Tuning a nanobody against a bacterial transporter

The starting design is a 126-residue nanobody modeled against a transporter from Enterobacterales, possibly a single domain of it. Its CDR3 loop runs alongside a target strand, with CDR1, CDR2 and a little framework meeting the surface nearby.

Target sequence: MLSVRSFFAAAEGLFTDLESRIKGKRIVVLKWDAVPVLDAGGLDAFQRFVKRLPEGCELRISNLEFQPLRTMARAGIKPIPGRLTFFPNRTAALADLIS

Starting nanobody: EVQLVESGGGVVQPGGSLRLSCAASGFTFSDYNMYWYRQAAGIERELIASIFTDGYTGYVDSVKGRFTISRDNSENTMYLQMNSLRAEDTGLYYCARPREWFLILIDPNGRLDLYWGQGTLVTVSS

Predicted starting complex, target first:
Amino acid sequence: MLSVRSFFAAAEGLFTDLESRIKGKRIVVLKWDAVPVLDAGGLDAFQRFVKRLPEGCELRISNLEFQPLRTMARAGIKPIPGRLTFFPNRTAALADLIS
Amino acid sequence: EVQLVESGGGVVQPGGSLRLSCAASGFTFSDYNMYWYRQAAGIERELIASIFTDGYTGYVDSVKGRFTISRDNSENTMYLQMNSLRAEDTGLYYCARPREWFLILIDPNGRLDLYWGQGTLVTVSS
């Protein structure tokens, strides 16, 4: 049986959906393989989303595949202490929360 | 319609064992990290064990060495083997999953935004 997952065709849709849901949250862990392709519009949406993160809210990104990783690297996107961090997988992104 | 149904709870004497099951339906079970929580009377639910889609397992200190979390993706079921039970293990045991396979939301108190089962009662009589 094939696994059925929800994917976003473009990152804009994902970040639009997330904006209201992250209010009042301290940590947001996003497994990026829900967005397998990151184009210029998606990159812009991601950067705006990071800029608009509520004070005290940390975004943890895991599972960047090659194309989105390359796109972010070319744009000079870097970790931001306390706001934006990257992990190889979701287990690493959650390790400190479950001891 | 997402369903998580816990079973296997009961009354057991200190030092005894129980095996809990969480039967999942209405979603692709193998895509989701899964959690066991427990709640004693008058206390908030506490995370006790985690099992991730890549096979990672995690435990809080109070259950390490006594409890084992596992899953069978072909049966859409998660398990908690509980050995060397103590009176303080008494409580309502819940299985839980994240609301989406790609997203975990955590509040300022460290609580995850989860879907919950109805719970199964474990009583360790002493």
């Amino acid at each position: 049986m094939l696994s059925v997952r929800s994917f976003f065709a473009a990152a804009e849709g994902l970040f639009t959906d997330l904006e209201s849901r992250i209010k009042g949250k301290r940590i947001v862990v996003l497994k990026w393989d829900a967005v397998p392709v990151l184009d210029a519009g998606g990159l812009d949406a991601f950067q705006r989303f990071v800029k608009r993160l509520p004070e005290g809210c940390e975004l943890r990104i895991s599972n960047l595949e090659f194309q989105p990783l390359r796109t972010m690297a070319r744009a000079g996107i870097k970790p931001i202490p306390g706001r934006l961090t990257f992990f190889p997988n979701r287990t690493a992104a959650l390790a400190d929360l479950i001891s | 319609e997402v369903q998580l149904v816990e079973s296997g709870g009961g009354v057991v004497q200190p030092g005894g064992s129980l095996r809990l099951s969480c039967a999942a339906s209405g979603f692709t079970f193998s895509d989701y990290n899964m959690y066991w929580y427990r709640q004693a009377a008058g206390i908030e639910r506490e995370l006790i064990a985690s099992i991730f889609t890549d096979g990672y397992t995690g435990y809080v200190d109070s259950v390490k060495g006594r409890f084992t979390i596992s899953r069978d993706n072909s049966e859409n079921t998660m398990y908690l083997q509980m050995n060397s039970l103590r009176a303080e293990d008494t409580g309502l045991y819940y299985c839980a999953r994240p609301r989406e396979w790609f997203l975990i939301l955590i509040d300022p108190n460290g609580r995850l935004d989860l879907y919950w089962g109805q719970g199964t009662l474990v009583t360790v009589s002493s």

Residues are numbered sequentially along each chain, and all mutations are in the nanobody. Its Phe102, Ile104 and Ile106 form backbone hydrogen bonds with the target strand spanning Arg26 to Lys31, while CDR2 faces the helix carrying target Arg90, Thr91 and Leu94. All structures and binding effects here are computed, and none has been tested experimentally. Each candidate is compared with the parent sequence, meaning the best design so far.

For the p.Asp54Asn variant, in CDR2, the predicted strength of binding shrinks sharply. The aspartate hydrogen-bonds to target Thr91, and with asparagine the nanobody can no longer be placed reliably. The two side chains are similar in size, so the negative charge may be what matters. Asp54 stays.

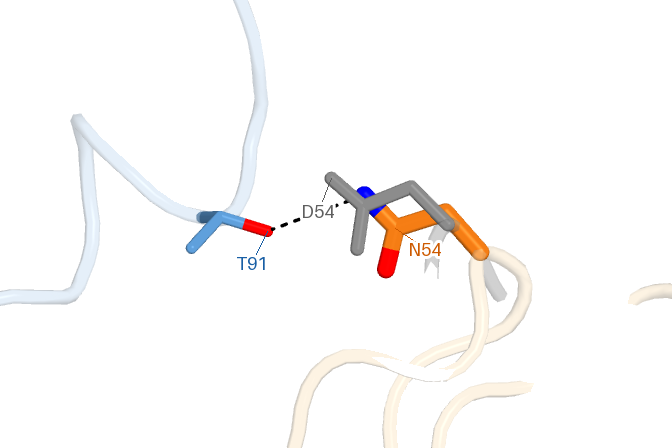
The p.Asp54Asn site beside target Thr91, with the old side chain in gray, the new one in orange and the target in blue. Only one of the repeated predictions is pictured each time, with dashes for its possible hydrogen bonds; a bond that most other predictions lack is treated as absent in the text.

What happens to modeled binding with p.Asn33Leu, in CDR1, is that it goes up. Asparagine grazes target Arg90 and Leu94, leucine grazes only Leu94, and nanobody Asp54 loses its hydrogen bond to target Thr91. These contacts do not explain the gain, but the candidate becomes the parent sequence.

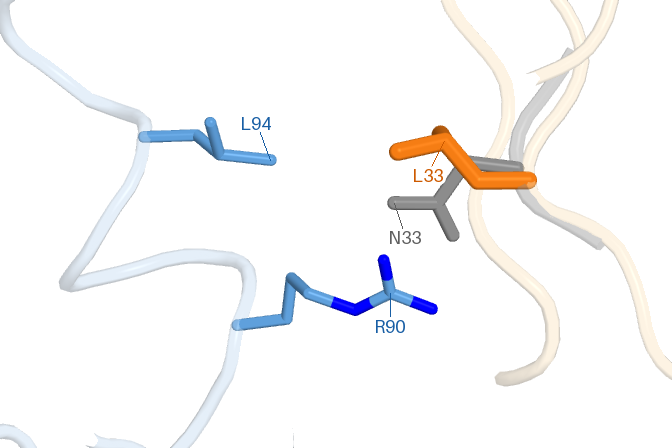
The p.Asn33Leu site with target Arg90 and Leu94.

The predicted consequence of p.Leu33Asp is preserved binding. In place of leucine's faint touch on target Leu94, aspartate rests against target Arg90 and forms a salt bridge. Meanwhile, nanobody Asp31, Tyr35 and Phe52 lose their packing against target Arg5, Ile98 and Leu94, respectively, which may cancel the benefit. The parent sequence keeps leucine.

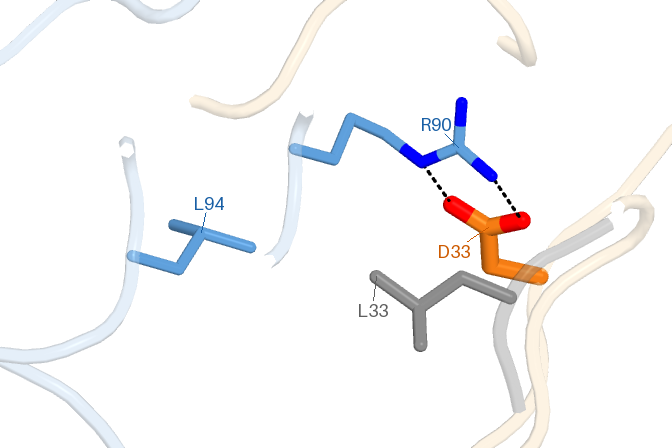
The p.Leu33Asp site with target Arg90 and Leu94.

For p.Phe102Ile, in CDR3, computed binding strength drops steeply. The phenylalanine ring nestles among target Phe8, Leu14, Leu30 and Ala34, whereas the isoleucine candidate yields no trustworthy complex. Isoleucine is also hydrophobic, so this pocket probably needs the size and shape of the ring. Phe102 stays.

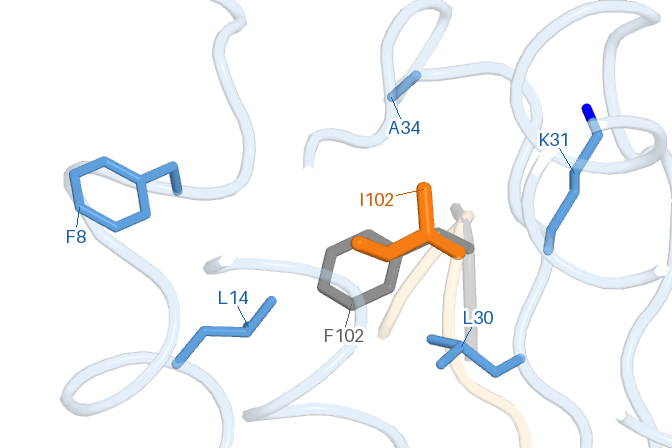
The p.Phe102Ile site among target Phe8, Leu14, Leu30, Lys31 and Ala34.

With p.Leu103Val, p.Ile104Tyr and p.Leu105Ile together in CDR3, predicted binding goes far down. In the parent sequence, Leu103 meets target Leu18, Ile104 meets target Val29 and Leu94, and Leu105 meets target Arg21, Lys25 and Val28. Reshaping this stretch may spoil its fit along the strand, but the candidate's placement is too uncertain to tell. No single mutation can be blamed, and none is kept.

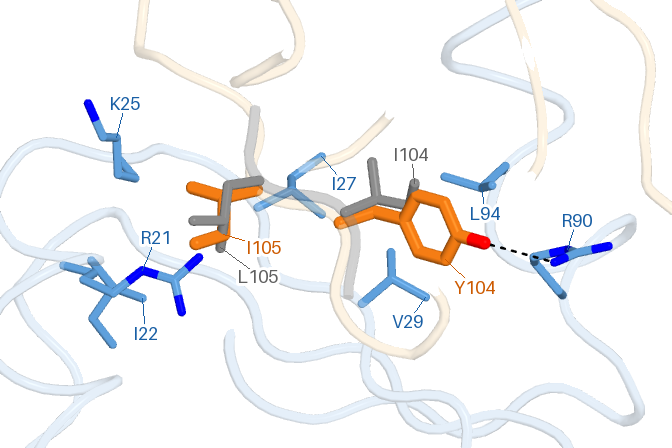
The p.Ile104Tyr and p.Leu105Ile sites with target residues including Arg21, Lys25, Val29 and Leu94.

Combining p.Leu33His, p.Tyr56Ile and p.Leu103Ile, one in each CDR, results in greatly weakened modeled binding. The original side chains brush target Leu94, lean on target Thr91 and contact target Leu18, respectively. The candidate has no dependable binding arrangement, leaving the cause unresolved, and it is set aside.

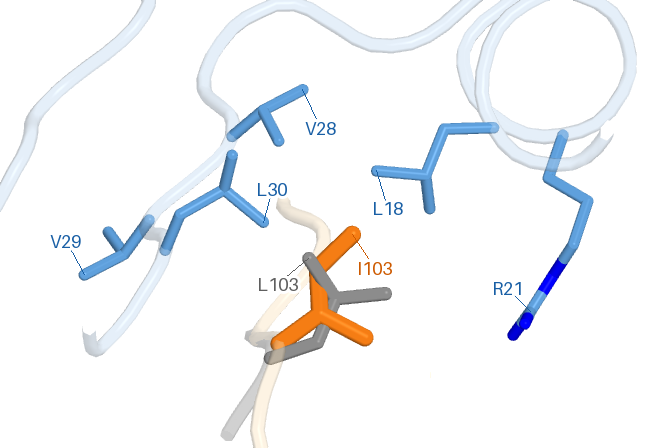
The p.Leu103Ile site with target Leu18, Arg21, Val28, Val29 and Leu30.

For the p.Trp101Gln variant, in CDR3, expected binding strength falls a long way. Tryptophan spreads across target Arg5, Phe7, Lys31, Asp33 and Ala34 and hydrogen-bonds to the backbone of target Ser6. Glutamine retains only the backbone hydrogen bond to target Arg90, and neighboring nanobody Phe102 loses touch with target Ala34. A smaller, flexible side chain apparently cannot cover this broad patch, and Trp101 stays.

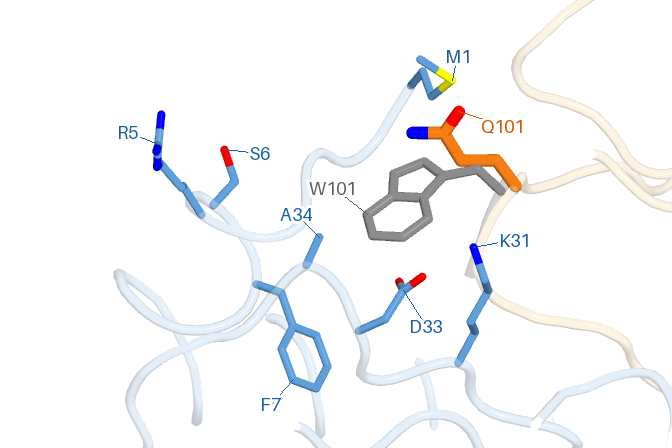
The p.Trp101Gln site with target residues including Arg5, Ser6, Phe7, Lys31, Asp33 and Ala34.

With p.Phe52Asp, in CDR2, predicted binding goes up. Phenylalanine lies against target Arg90, Thr91 and Leu94, while aspartate keeps the Arg90 contact and adds a salt bridge to it. Elsewhere, nanobody Glu100 settles against target Arg21, and nanobody Tyr35 parts from target Ile98. Pairing with the positive arginine seems to be worth more than the ring's packing. This candidate is the new parent sequence.

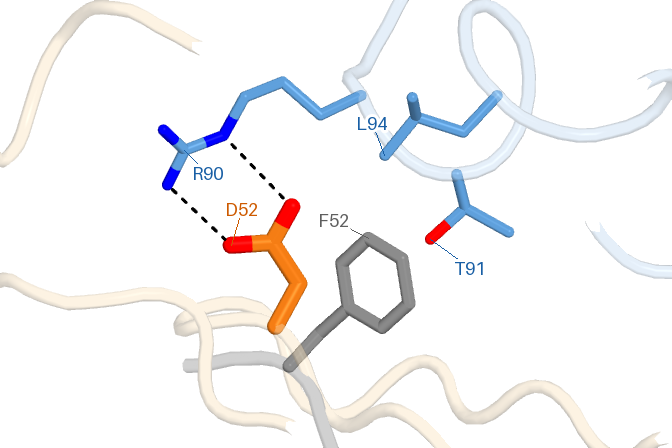
The p.Phe52Asp site with target Arg90, Thr91 and Leu94.

The computed consequence of p.Leu33Asp, p.Thr53Ser and p.Pro108Trp together is strengthened binding. All three original residues make only glancing contact. Now the nanobody's Asp33 forms a salt bridge with target Arg90, Ser53 in CDR2 hydrogen-bonds to target Lys31 and Arg90, and Trp108 in CDR3 lies across target Lys25, Arg26 and Gly56.

The surroundings shift too: nanobody Asp52 trades its salt bridge for a hydrogen bond to target Thr91, and nanobody Asp54 gains one to target Asn63. The richer polar network is a plausible reason for the gain, though this candidate cannot separate the mutations' effects. All three enter the parent sequence.

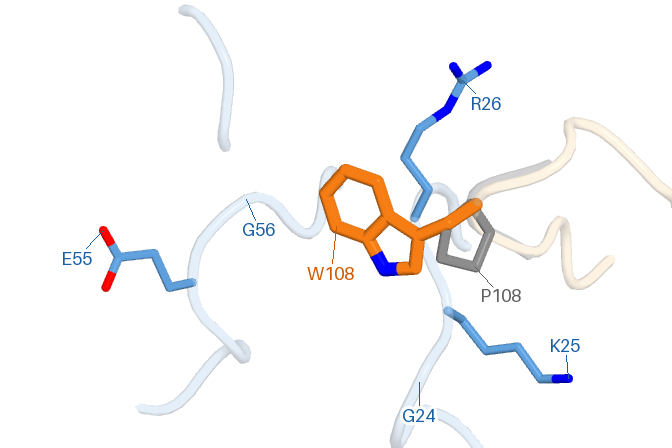
The p.Pro108Trp site with target Gly24, Lys25, Arg26, Glu55 and Gly56.

For the candidate with p.Tyr56Gly, p.Phe102Ser and p.Ile106Leu, predicted binding strength shrinks greatly. The backbone hydrogen bonds survive at all three positions, and Leu106 reaches target Ile27 and Leu97 just as isoleucine does. However, Gly56 gives up the contact with target Asn89, and Ser102 vacates the pocket of target Phe8, Leu14 and Ala34. Lost aromatic packing is the likely cause, though the share of each mutation is unknown. The candidate is dropped.

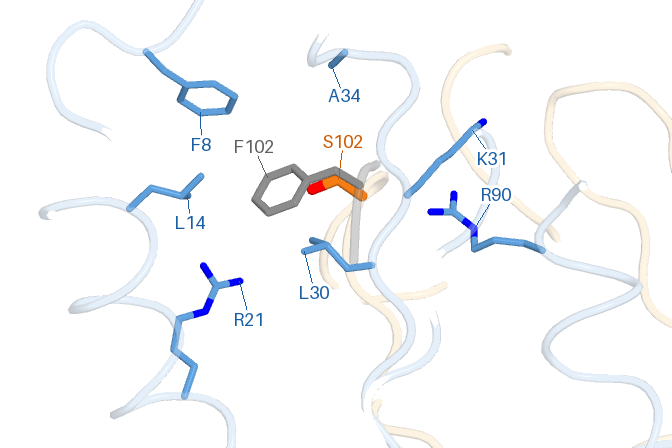
The p.Phe102Ser site with target residues including Phe8, Leu14, Lys31 and Ala34.

What happens with p.Ser30Asp, p.Ser53Arg and p.Tyr56Phe is that modeled binding goes down. Position 30 in CDR1 makes no lasting contact either way, and Phe56 keeps the tyrosine's contacts. Arg53, though, replaces serine's hydrogen bonds to target Lys31 and Arg90 with a positive charge close to that lysine. Repulsion is a reasonable suspect, although the mutation is not tested alone. The parent sequence stands.

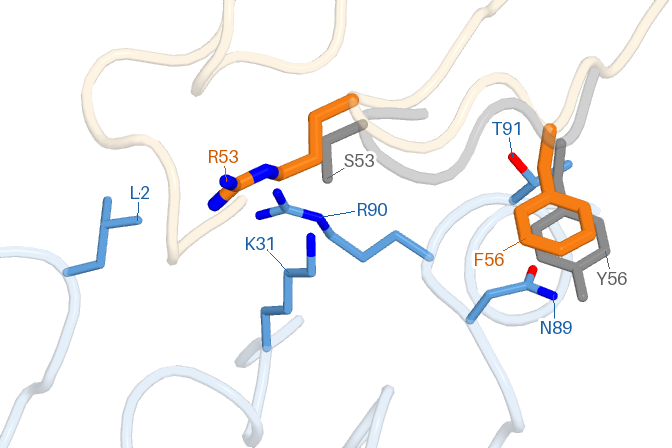
The p.Ser53Arg and p.Tyr56Phe sites with target Leu2, Lys31, Asn89, Arg90 and Thr91.

The expected consequence of p.Trp108Asp is essentially unchanged binding. Tryptophan's packing against target Lys25, Arg26 and Gly56 gives way to light contact with target Gly24, Lys25 and Arg26. Either the ring contributes less than its size suggests, or a negative charge near these basic residues compensates. Trp108 is retained.

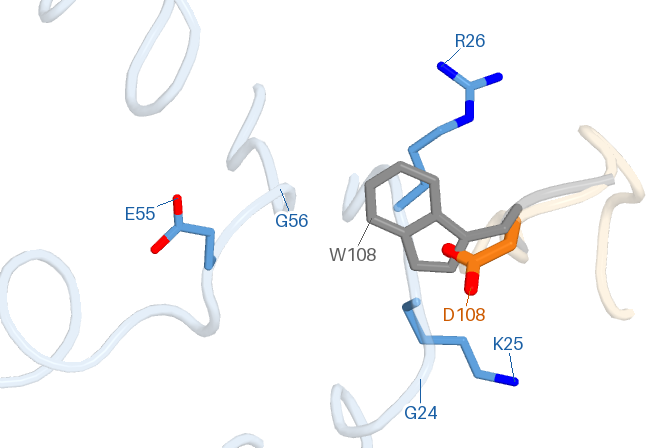
The p.Trp108Asp site with target Gly24, Lys25, Arg26, Glu55 and Gly56.

For the p.Phe102Val variant, computed binding strength declines. Valine keeps the backbone hydrogen bond to target Lys31 but does not reach target Phe8, Leu14 or Ala34. Nanobody Asp54 also ends up near the like-charged target Asp33. As with isoleucine and serine, the result suggests that this pocket needs filling by a large ring, and Phe102 stays.

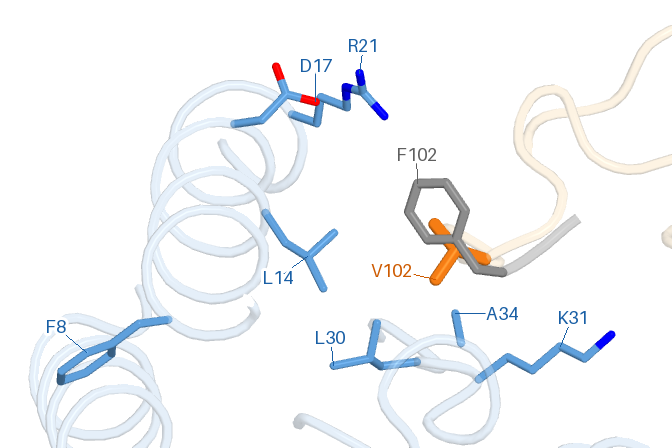
The p.Phe102Val site with target residues including Phe8, Leu14, Leu30, Lys31 and Ala34.

With p.Trp108Glu, predicted binding stays about where it is. Glutamate only skims target Gly24 and Arg26, giving up the tryptophan's packing, and nanobody Ile104 loses contact with target Arg90. This echoes the aspartate result and suggests that the ring is replaceable, at least by an acidic side chain. The parent sequence is unchanged.

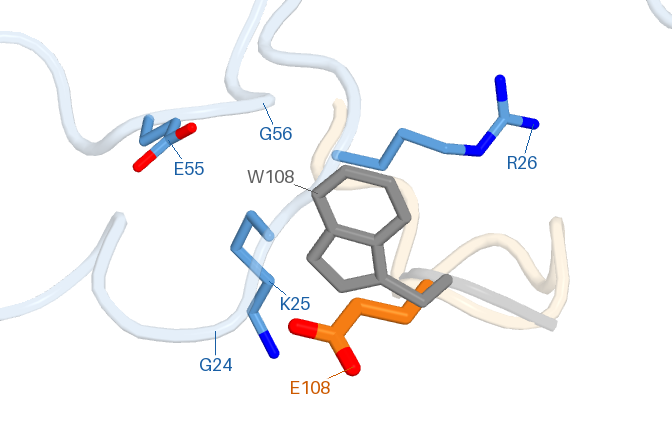
The p.Trp108Glu site with target Gly24, Lys25, Arg26, Glu55 and Gly56.

The modeled consequence of p.Asp33Glu, p.Asp52Thr and p.Asp54Asn is much weaker binding. Glu33 preserves the salt bridge to target Arg90, but Thr52 and Asn54 lose the hydrogen bonds to target Thr91 and Asn63. Nanobody Ser53 also lets go of target Lys31, and nanobody Tyr56 of target Asn89. Removing two negative charges beside a basic patch may unravel the network, though the longer glutamate could contribute. None of these mutations is kept.

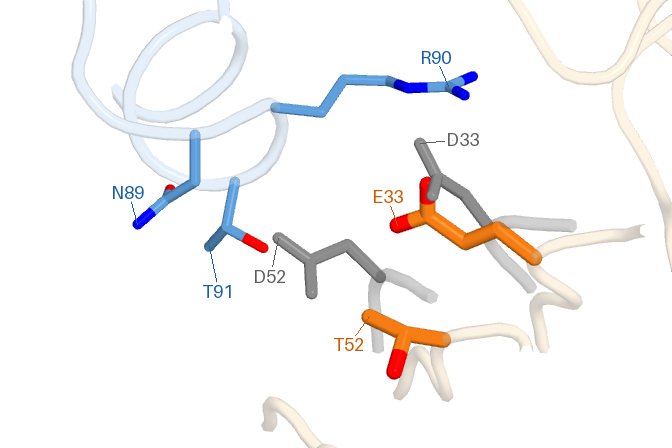
The p.Asp33Glu and p.Asp52Thr sites with target Asn89, Arg90 and Thr91.

For the p.Ser30Leu variant, the predicted strength of binding persists. Serine has no stable partner, while leucine reaches target Ser3. Touching a small polar residue near the end of the chain seems to add little, and Ser30 stays.

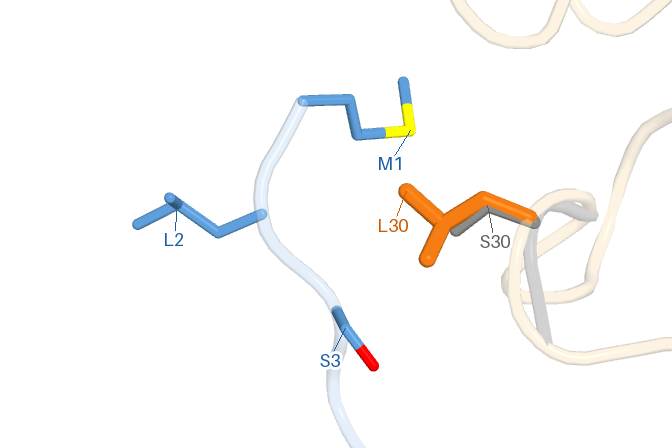
The p.Ser30Leu site with target Met1, Leu2 and Ser3.

The best design overall carries p.Asn33Asp, p.Phe52Asp, p.Thr53Ser and p.Pro108Trp relative to the start. It is predicted to bind far better than the starting nanobody, and its interface is modeled with confidence.

Final nanobody: EVQLVESGGGVVQPGGSLRLSCAASGFTFSDYDMYWYRQAAGIERELIASIDSDGYTGYVDSVKGRFTISRDNSENTMYLQMNSLRAEDTGLYYCARPREWFLILIDWNGRLDLYWGQGTLVTVSS

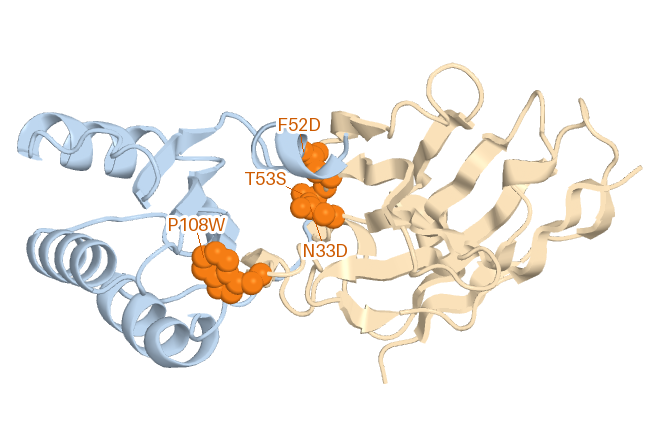
The whole final complex, with the target in pale blue, the nanobody in pale orange and side chains that differ from the start as orange spheres.

Against this target, the predictions favor a CDR3 that pairs its backbone with the strand from Arg26 to Lys31 and anchors itself with large aromatic side chains. Nanobody Trp101 covers the patch around target Arg5 and Phe7, and Phe102 fills the pocket of target Phe8, Leu14 and Ala34. The leucines and isoleucines at nanobody positions 103 to 106 continue the hydrophobic contact, although they are only varied in combinations.

Around target Lys31, Asn63, Arg90 and Thr91, the predictions favor short acidic and polar side chains: aspartates at nanobody positions 33, 52 and 54, with serine at 53. There is more freedom at position 108, which accepts tryptophan, aspartate or glutamate, and at 30, which accepts serine or leucine. The models argue against shrinking the rings at 101 and 102, neutralizing Asp54 and, less certainly, placing a positive charge beside target Lys31.